Client: My target is the protein GrpE from Streptomycetaceae: MTSHRMTSHDAARSEIRRLRAQLAERTGDLQRVKAEYDNYRKRVHRDRLAVREIAVANVLSRLLPVMDVIEQAREHGEVSGGFAVVADELEAQLSALGLESISEAGKPFDPQVHDALWYASSDDVGLATCTAVLRSGYRVGDHVLRPAEVAVAGPPALDSPRSRQHASPAQLSYSPPPDGAAQRP

My starting design is an 88-residue minibinder: SIREILMRIFALLFALHIERNVPEAADAFDEAIEAAQEEGTIDAIFDAFKQFLTPEQRASFERLEAELEEEDDPEVMVDKVEEWAEQN

Folding the sequences together gives this model.
Amino acid sequence: MTSHRMTSHDAARSEIRRLRAQLAERTGDLQRVKAEYDNYRKRVHRDRLAVREIAVANVLSRLLPVMDVIEQAREHGEVSGGFAVVADELEAQLSALGLESISEAGKPFDPQVHDALWYASSDDVGLATCTAVLRSGYRVGDHVLRPAEVAVAGPPALDSPRSRQHASPAQLSYSPPPDGAAQRP
Amino acid sequence: SIREILMRIFALLFALHIERNVPEAADAFDEAIEAAQEEGTIDAIFDAFKQFLTPEQRASFERLEAELEEEDDPEVMVDKVEEWAEQN
């Protein structure tokens, strides 16, 4: 009787320990599944952020004609009063999205961020240099949305027909070839 | 908040159009902006934009804002704003 009751109590305690171990094991399994799900969600979120940056760049590209209008108005002295306030704030908001202009004259020509529409030979420069920015370029980080359109002056090259054409004292109308960038450096 | 920046950009584009093309409204717009300068220039411009909407347009714009709260794609946001502008 005593041995049988002790065995029965030992079996019940053993069963309780087994059930608690199973509960702990399943709890650990659920925790692992949750951790895997959380890691998956983090990867999806990071991938969404990268796609969002591309989408923001595309939106900014659609706004570049508006920036050109503002720039033309500034060149004609037509930016004043309320228009100036709104234009400045618009540029601030676009800069907050990461928009940066490519608009400095006097920089060395860089074909990654500049598109040369004119080239002139000049004794005054040791290397191809952007003498004027005809239309601003724009970028977001390392992504160039649009290169700057520039006039370039560079050292006289050995008998380049385009260099001689650009060396003329008058910068009269110069038509680039249709459909081509043959006059670009 | 990309959503808030995009909505502000839309209001600024509207304000820019008014300032360039609608002189009578531009003067009123300038006065509204100056009156609200304490709140900050961008918030003043956004509030002035909303004041130029009819009550029906304002209600429609508020529904658009709520719709954009659930949207994460900036291109879809801009498309929805453009559709709203074409209808209003």

Where do they meet?

Consultant: Binder helix 1 lies along a largely hydrophobic stretch of the target's helices, including Val66, Ile70, Phe83, Val86, Leu90 and Leu97. Binder helix 5 and the preceding loop bring acidic side chains to target Arg52 and Arg62. Every structure and binding effect here is computed, not measured. Each variant is compared with the reference, the best design so far.

Client: Binder Leu13 packs against target Val66 and Leu90, Glu19 against Gly82 and Phe83, and Asp30 grazes Gly82. Before I order L13T+E19D+D30S, does it hurt binding?

Consultant: Yes, predicted binding suffers badly, and no reliable complex emerges. Small, polar threonine may cover the hydrophobic patch poorly, though any of the swaps could contribute.

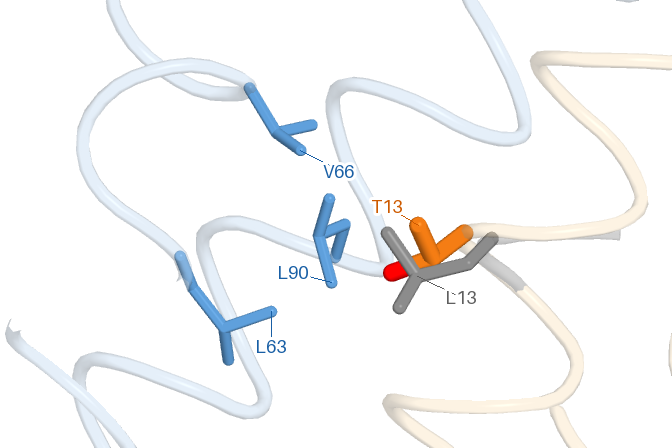
L13T beside target Leu63, Val66 and Leu90, with the old side chain gray, the new one orange and target residues blue. The close-ups each come from a single predicted structure, whose polar contacts are dashed; a bond that most other predictions lack is treated as absent in the text.

Client: Binder Leu16 touches target Ile70, Phe83, Val86 and Ala87, Pro74 meets Ala55 and Val56, and Asp79 pairs with Arg62. Would L16A+P74M+D79K be a step backward?

Consultant: Yes, modelled binding worsens sharply, leaving the binder's placement uncertain. Alanine probably leaves a cavity, while lysine puts a positive charge near target Arg62.

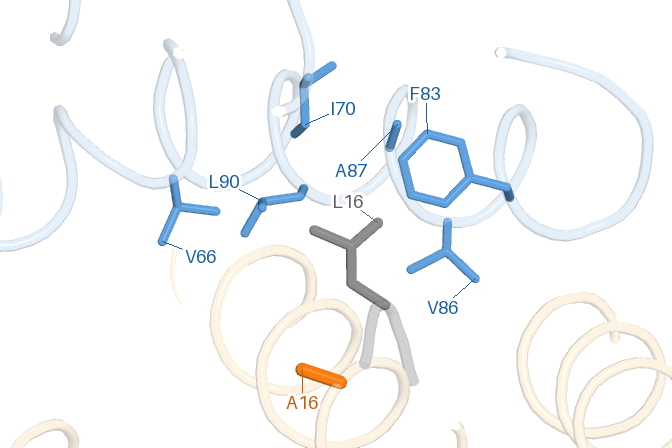
L16A overlaid on the reference pose, near target Ile70, Phe83, Val86 and Ala87.

Client: I'm thinking about I2E+A48V+E83R. Binder Ile2 rests against target Arg52, while binder Ala48 and Glu83 have no steady target contact. Worth it?

Consultant: Probably, yes. A gain in binding is predicted, and this becomes the reference. Binder Glu2 forms a salt bridge with target Arg52 and touches Val56, while binder Leu6 and Ile9 gain contact with target Leu97. The charge pair is a plausible cause, but the other swaps, still off the interface, may contribute.

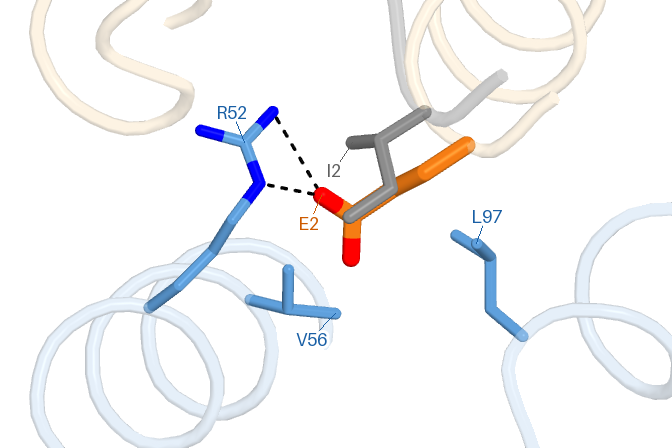
I2E with target Arg52, Val56 and Leu97.

Client: Binder Glu2 now pairs with target Arg52, Arg8 touches Gln93, and Ile9 meets Leu90, Gln93, Leu94 and Leu97. Is E2D+R8I+I9Q neutral for binding?

Consultant: No, it's predicted to be highly detrimental, with no dependable bound arrangement. One suspect is glutamine's polar amide among the target's leucines, although its effect isn't isolated.

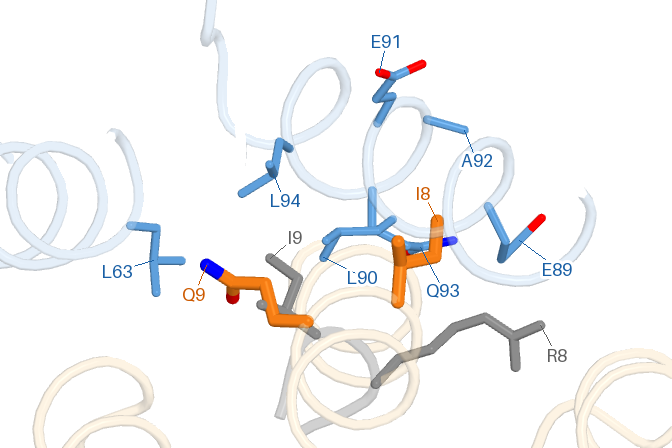
I9Q and R8I overlaid on the reference pose, near target Leu90, Gln93 and Leu94.

Client: Binder Ile42 has no steady target contact in the reference. Does I42Q make a better or a worse binder?

Consultant: A better binder, by prediction, so it becomes the reference. Gln42 makes no steady contact either. Elsewhere, binder Gln37 gains a hydrogen bond to target Glu89 and Leu16 regains target Ala87, while binder Glu2 and Asp30 lose some packing. The benefit seems indirect, and the contacts don't settle its cause.

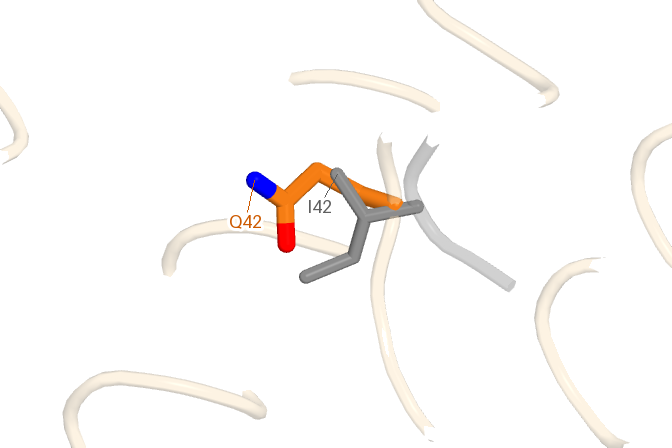
I42Q, with no target residue close enough to draw.

Client: Binder Glu2 pairs with target Arg52 and touches Leu97, Arg20 lies against Phe83, and Val78 against Val59 and Arg62. Before E2D+R20W+V78E goes on the order sheet, does it hurt?

Consultant: Yes, computed binding suffers greatly. Binder Trp20 touches target Val69 and Phe83, and Glu78 pairs with target Arg62. However, binder Asp2 loses the salt bridge, perhaps being too short, and Leu16 loses target Ile70 and Ala87. The new contacts apparently don't compensate.

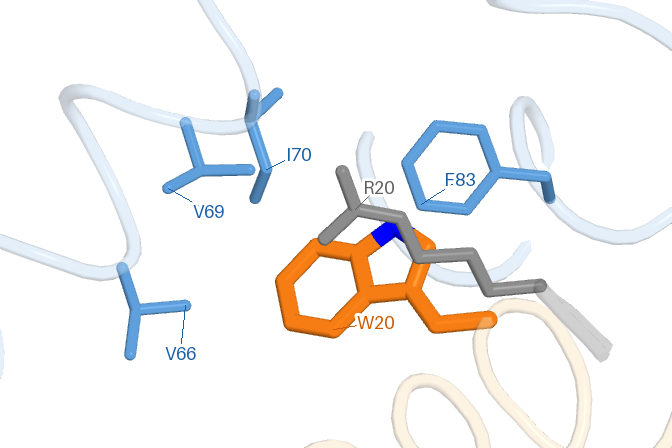
R20W with target Val66, Val69, Ile70 and Phe83.

Client: Binder Leu13 sits against target Val66 and Leu90. Would L13F be a step backward?

Consultant: Yes, a long one: predicted binding falls and the binder has no convincing placement. Phenylalanine is hydrophobic too, so the likely problem is fitting its larger, rigid ring into a space that suits leucine.

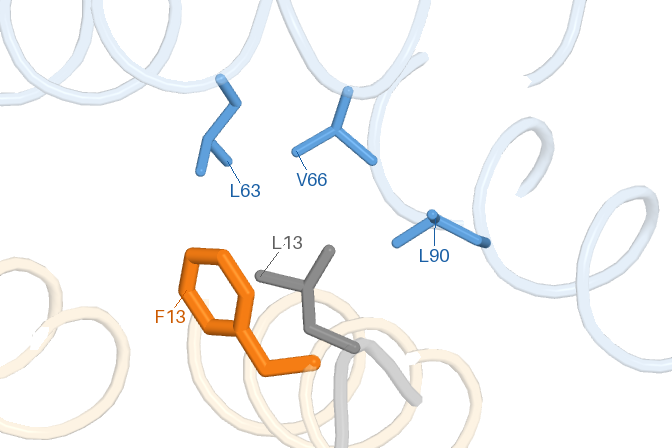
L13F overlaid on the reference pose, near target Leu63, Val66 and Leu90.

Client: Binder Glu19 touches target Gly82 and Phe83, hydrogen bonding to the latter's backbone. Binder Val22 and Gln87 make no lasting contact. Is E19F+V22S+Q87E worth it?

Consultant: Probably not; binding is predicted to fall. Binder Phe19 keeps both neighbours, but its ring cannot make that hydrogen bond. Binder Leu16 also loses target Ile70 and Ala87, and Arg20 loses target Phe83. The bond may steady this end of helix 1, though the other swaps could matter.

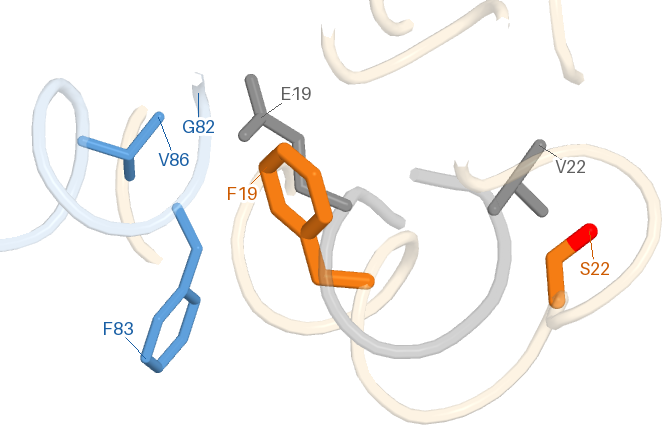
E19F and V22S with target Gly82, Phe83 and Val86.

Client: Binder Glu2 and Asp79 pair with target Arg52 and Arg62, and Leu16 nestles among target Ile70, Phe83, Val86 and Ala87. Is E2A+L16D+D79N a neutral change?

Consultant: No, it's expected to be very damaging, and the modelled complex is unreliable. It removes the charges behind both salt bridges, and burying aspartate in a hydrophobic pocket is probably costly.

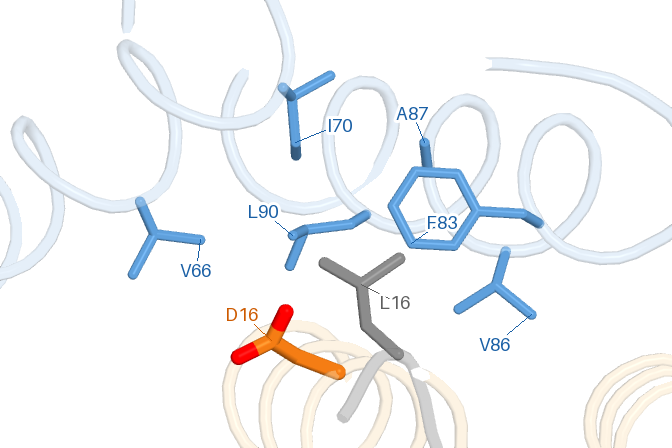
L16D overlaid on the reference pose, near target Ile70, Phe83 and Val86.

Client: Binder Leu16 fills that pocket, Pro74 touches target Arg52, Ala55 and Val56, and Glu75 touches Ala55 and hydrogen bonds to Asn58. Is the binder better or worse with L16N+P74A+E75N?

Consultant: Much worse in the prediction, with no clear docking position. Asparagine at binder position 16 is uncharged but still polar, so it may suit the pocket poorly. The helix 5 swaps could also cost contacts.

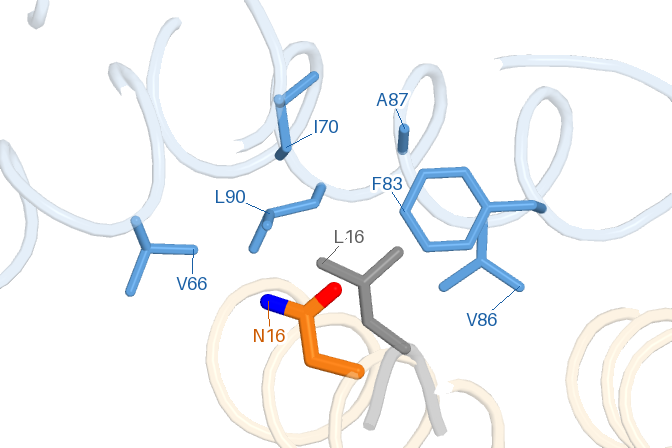
L16N overlaid on the reference pose, near target Ile70, Phe83 and Val86.

Client: Binder Arg8 leans on target Gln93. Before I order R8F, tell me: does it hurt binding?

Consultant: Yes, predicted binding suffers severely, and no trustworthy complex results. That modest contact doesn't explain so large a loss. Arginine's charge or flexibility may suit this polar edge near target Glu89.

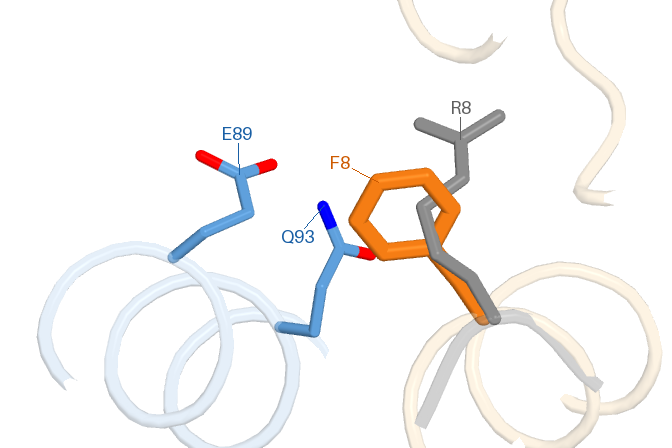
R8F overlaid on the reference pose, near target Glu89 and Gln93.

Client: Binder Arg8 meets target Gln93, Glu19 bonds to the Phe83 backbone, and Asp30 touches Val85. Would R8W+E19K+D30E set us back?

Consultant: Yes, modelled binding worsens greatly, and the placement is uncertain. Another aromatic ring replaces binder Arg8, and lysine cannot accept a hydrogen bond as glutamate does. Either might contribute.

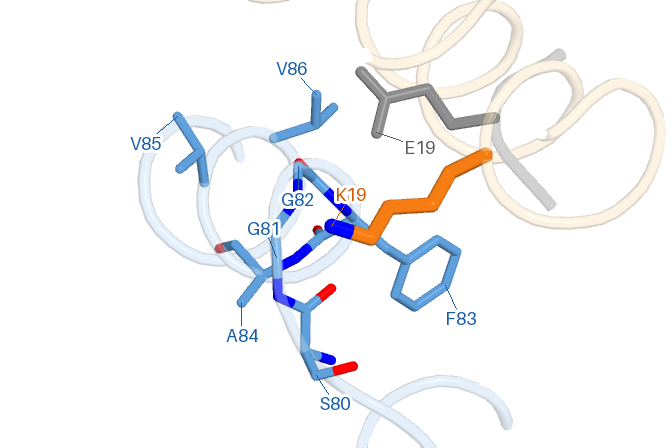
E19K overlaid on the reference pose, near target Gly82, Phe83 and Val86.

Client: I'm considering L12R+R20H+E75Q. Binder Leu12 contacts target Val86, Glu89 and Leu90, Arg20 meets Phe83, and Glu75 meets Ala55 and Asn58. Worth it?

Consultant: Probably not; binding is predicted to fall steeply, with no well-defined interface. Even with target Glu89 nearby, arginine may be a poor substitute for leucine against Val86 and Leu90. The other swaps cloud the cause.

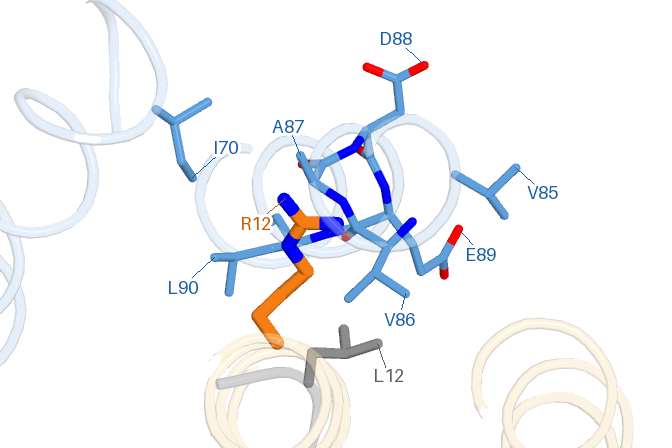
L12R overlaid on the reference pose, near target Val86, Glu89 and Leu90.

Client: Binder Asp72, in the loop, holds target Arg52 through a salt bridge and a backbone hydrogen bond. Is D72Q neutral?

Consultant: No, it's computed to be strongly detrimental. Gln72 has no steady target contact, and binder Leu16, Arg20 and Ile33 lose target Ile70, Phe83 and Val86, respectively. The aspartate probably anchors the loop and helps seat the whole binder.

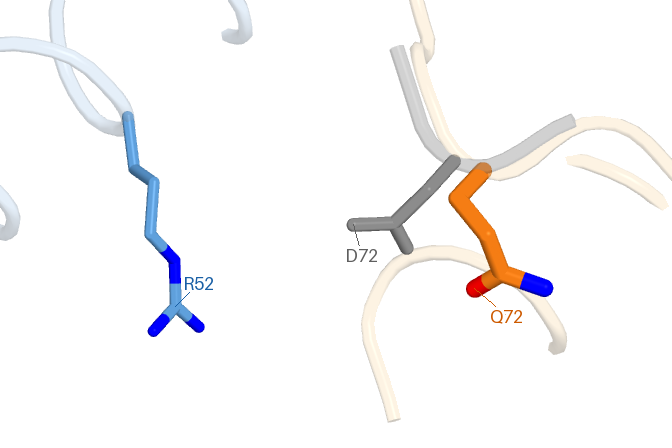
D72Q with target Arg52.

Client: Binder Ile5 touches target Gln93, Ala96 and Leu97, Arg8 touches Gln93, and binder Ala28 has no regular contact. Does I5T+R8N+A28P make a better or a worse binder?

Consultant: A far worse one is predicted, without a credible bound position. Threonine offers less hydrophobic surface, asparagine removes a charge, and proline may disrupt helix 2. Their effects can't be separated.

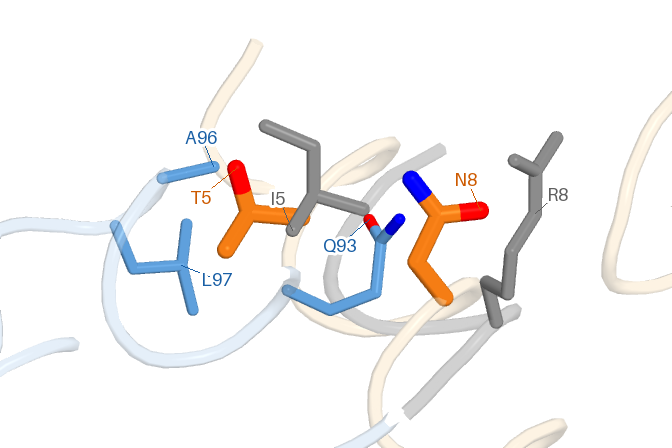
I5T and R8N overlaid on the reference pose, near target Gln93, Ala96 and Leu97.

Client: Binder Leu12 and Leu13 together cover target Val66, Val86, Glu89 and Leu90, and Arg20 touches Phe83. Before I order L12E+L13E+R20E, does it hurt?

Consultant: Yes, expected binding suffers heavily, and the binder can't be placed reliably. The glutamates probably pay to shed water against this hydrophobic surface, and target Glu89 may repel them.

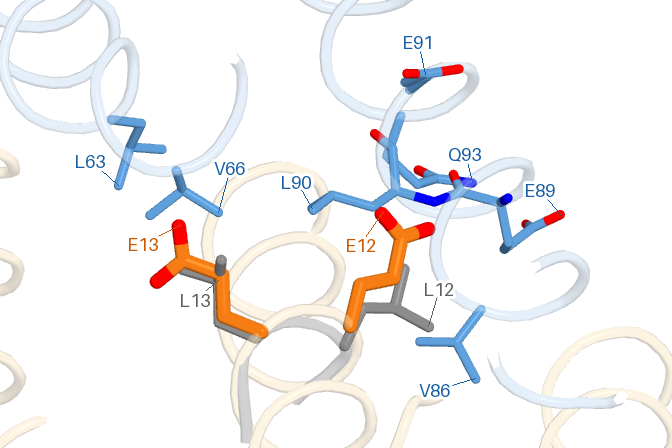
L12E and L13E overlaid on the reference pose, near target Val66, Val86, Glu89 and Leu90.

Client: Would R20E alone be a step backward, where binder Arg20 lies against target Phe83?

Consultant: Yes, predicted binding worsens drastically, with no dependable complex. Arginine can stack favorably on an aromatic ring, which the shorter, negative glutamate probably cannot match.

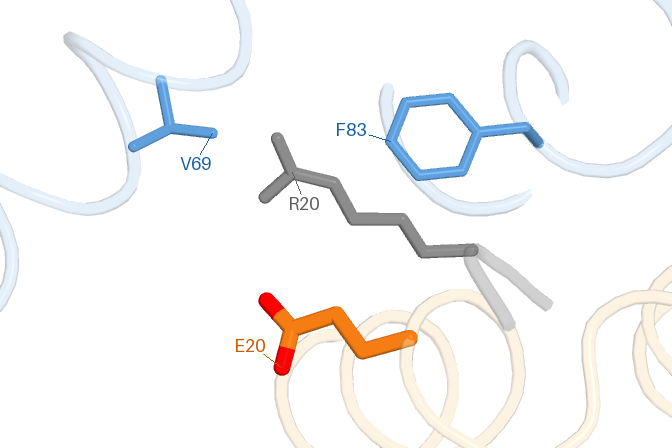
R20E overlaid on the reference pose, near target Val69 and Phe83.

Client: Binder Asp30 touches target Val85, Pro74 meets Arg52, Ala55 and Val56, and Glu75 bonds to Asn58. Is D30A+P74R+E75D worth trying?

Consultant: Probably not; a large fall in binding is predicted, and the interface is unresolved. The new arginine may repel target Arg52, and aspartate may fall short of Asn58, though neither is tested alone.

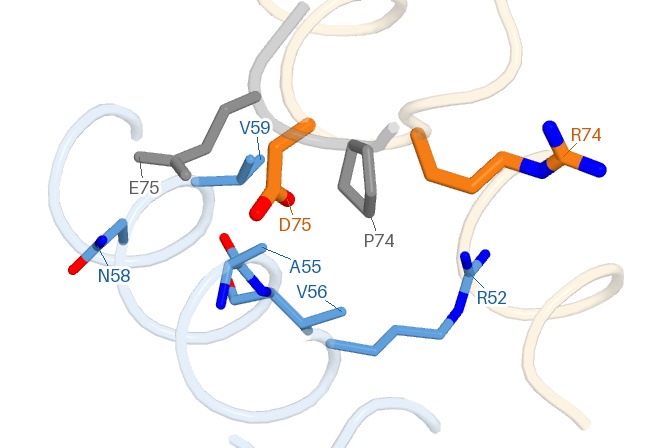
E75D and P74R overlaid on the reference pose, near target Arg52, Ala55, Val56 and Asn58.

Client: Which design comes out best?

Consultant: The one carrying I2E+I42Q+A48V+E83R, predicted to be far better than the start, with a confidently modelled interface: SEREILMRIFALLFALHIERNVPEAADAFDEAIEAAQEEGTQDAIFDVFKQFLTPEQRASFERLEAELEEEDDPEVMVDKVERWAEQN

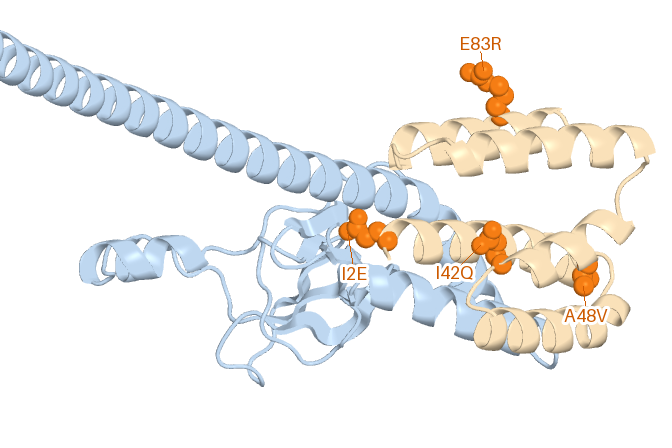
The final complex, with the target pale blue, the binder pale orange and side chains that differ from the start as orange spheres.

Client: So what does this target want from a binder?

Consultant: The predictions favor an aliphatic face on helix 1: binder Ile5, Leu6, Ile9, Leu12, Leu13 and Leu16, covering the target from Leu97 to Phe83. Shape appears to matter too, since position 13 prefers leucine to phenylalanine. Around that face, they favor binder Arg8 by target Gln93, Arg20 on target Phe83 and, less certainly, Glu19 bonding to that residue's backbone. Glutamine at binder position 42 seems to help indirectly.

They also favor acids facing the target's arginines: binder Glu2 and Asp72 for Arg52, and binder Asp79 and Glu82 for Arg62, with the clearest evidence for Asp72. Binder Pro74, Glu75 and Val78 cover the target surface between those arginines. The predictions argue against removing those acids, replacing binder Arg8 with an aromatic or Arg20 with an acid and, judging from combined swaps, putting small, polar or charged side chains into the hydrophobic face.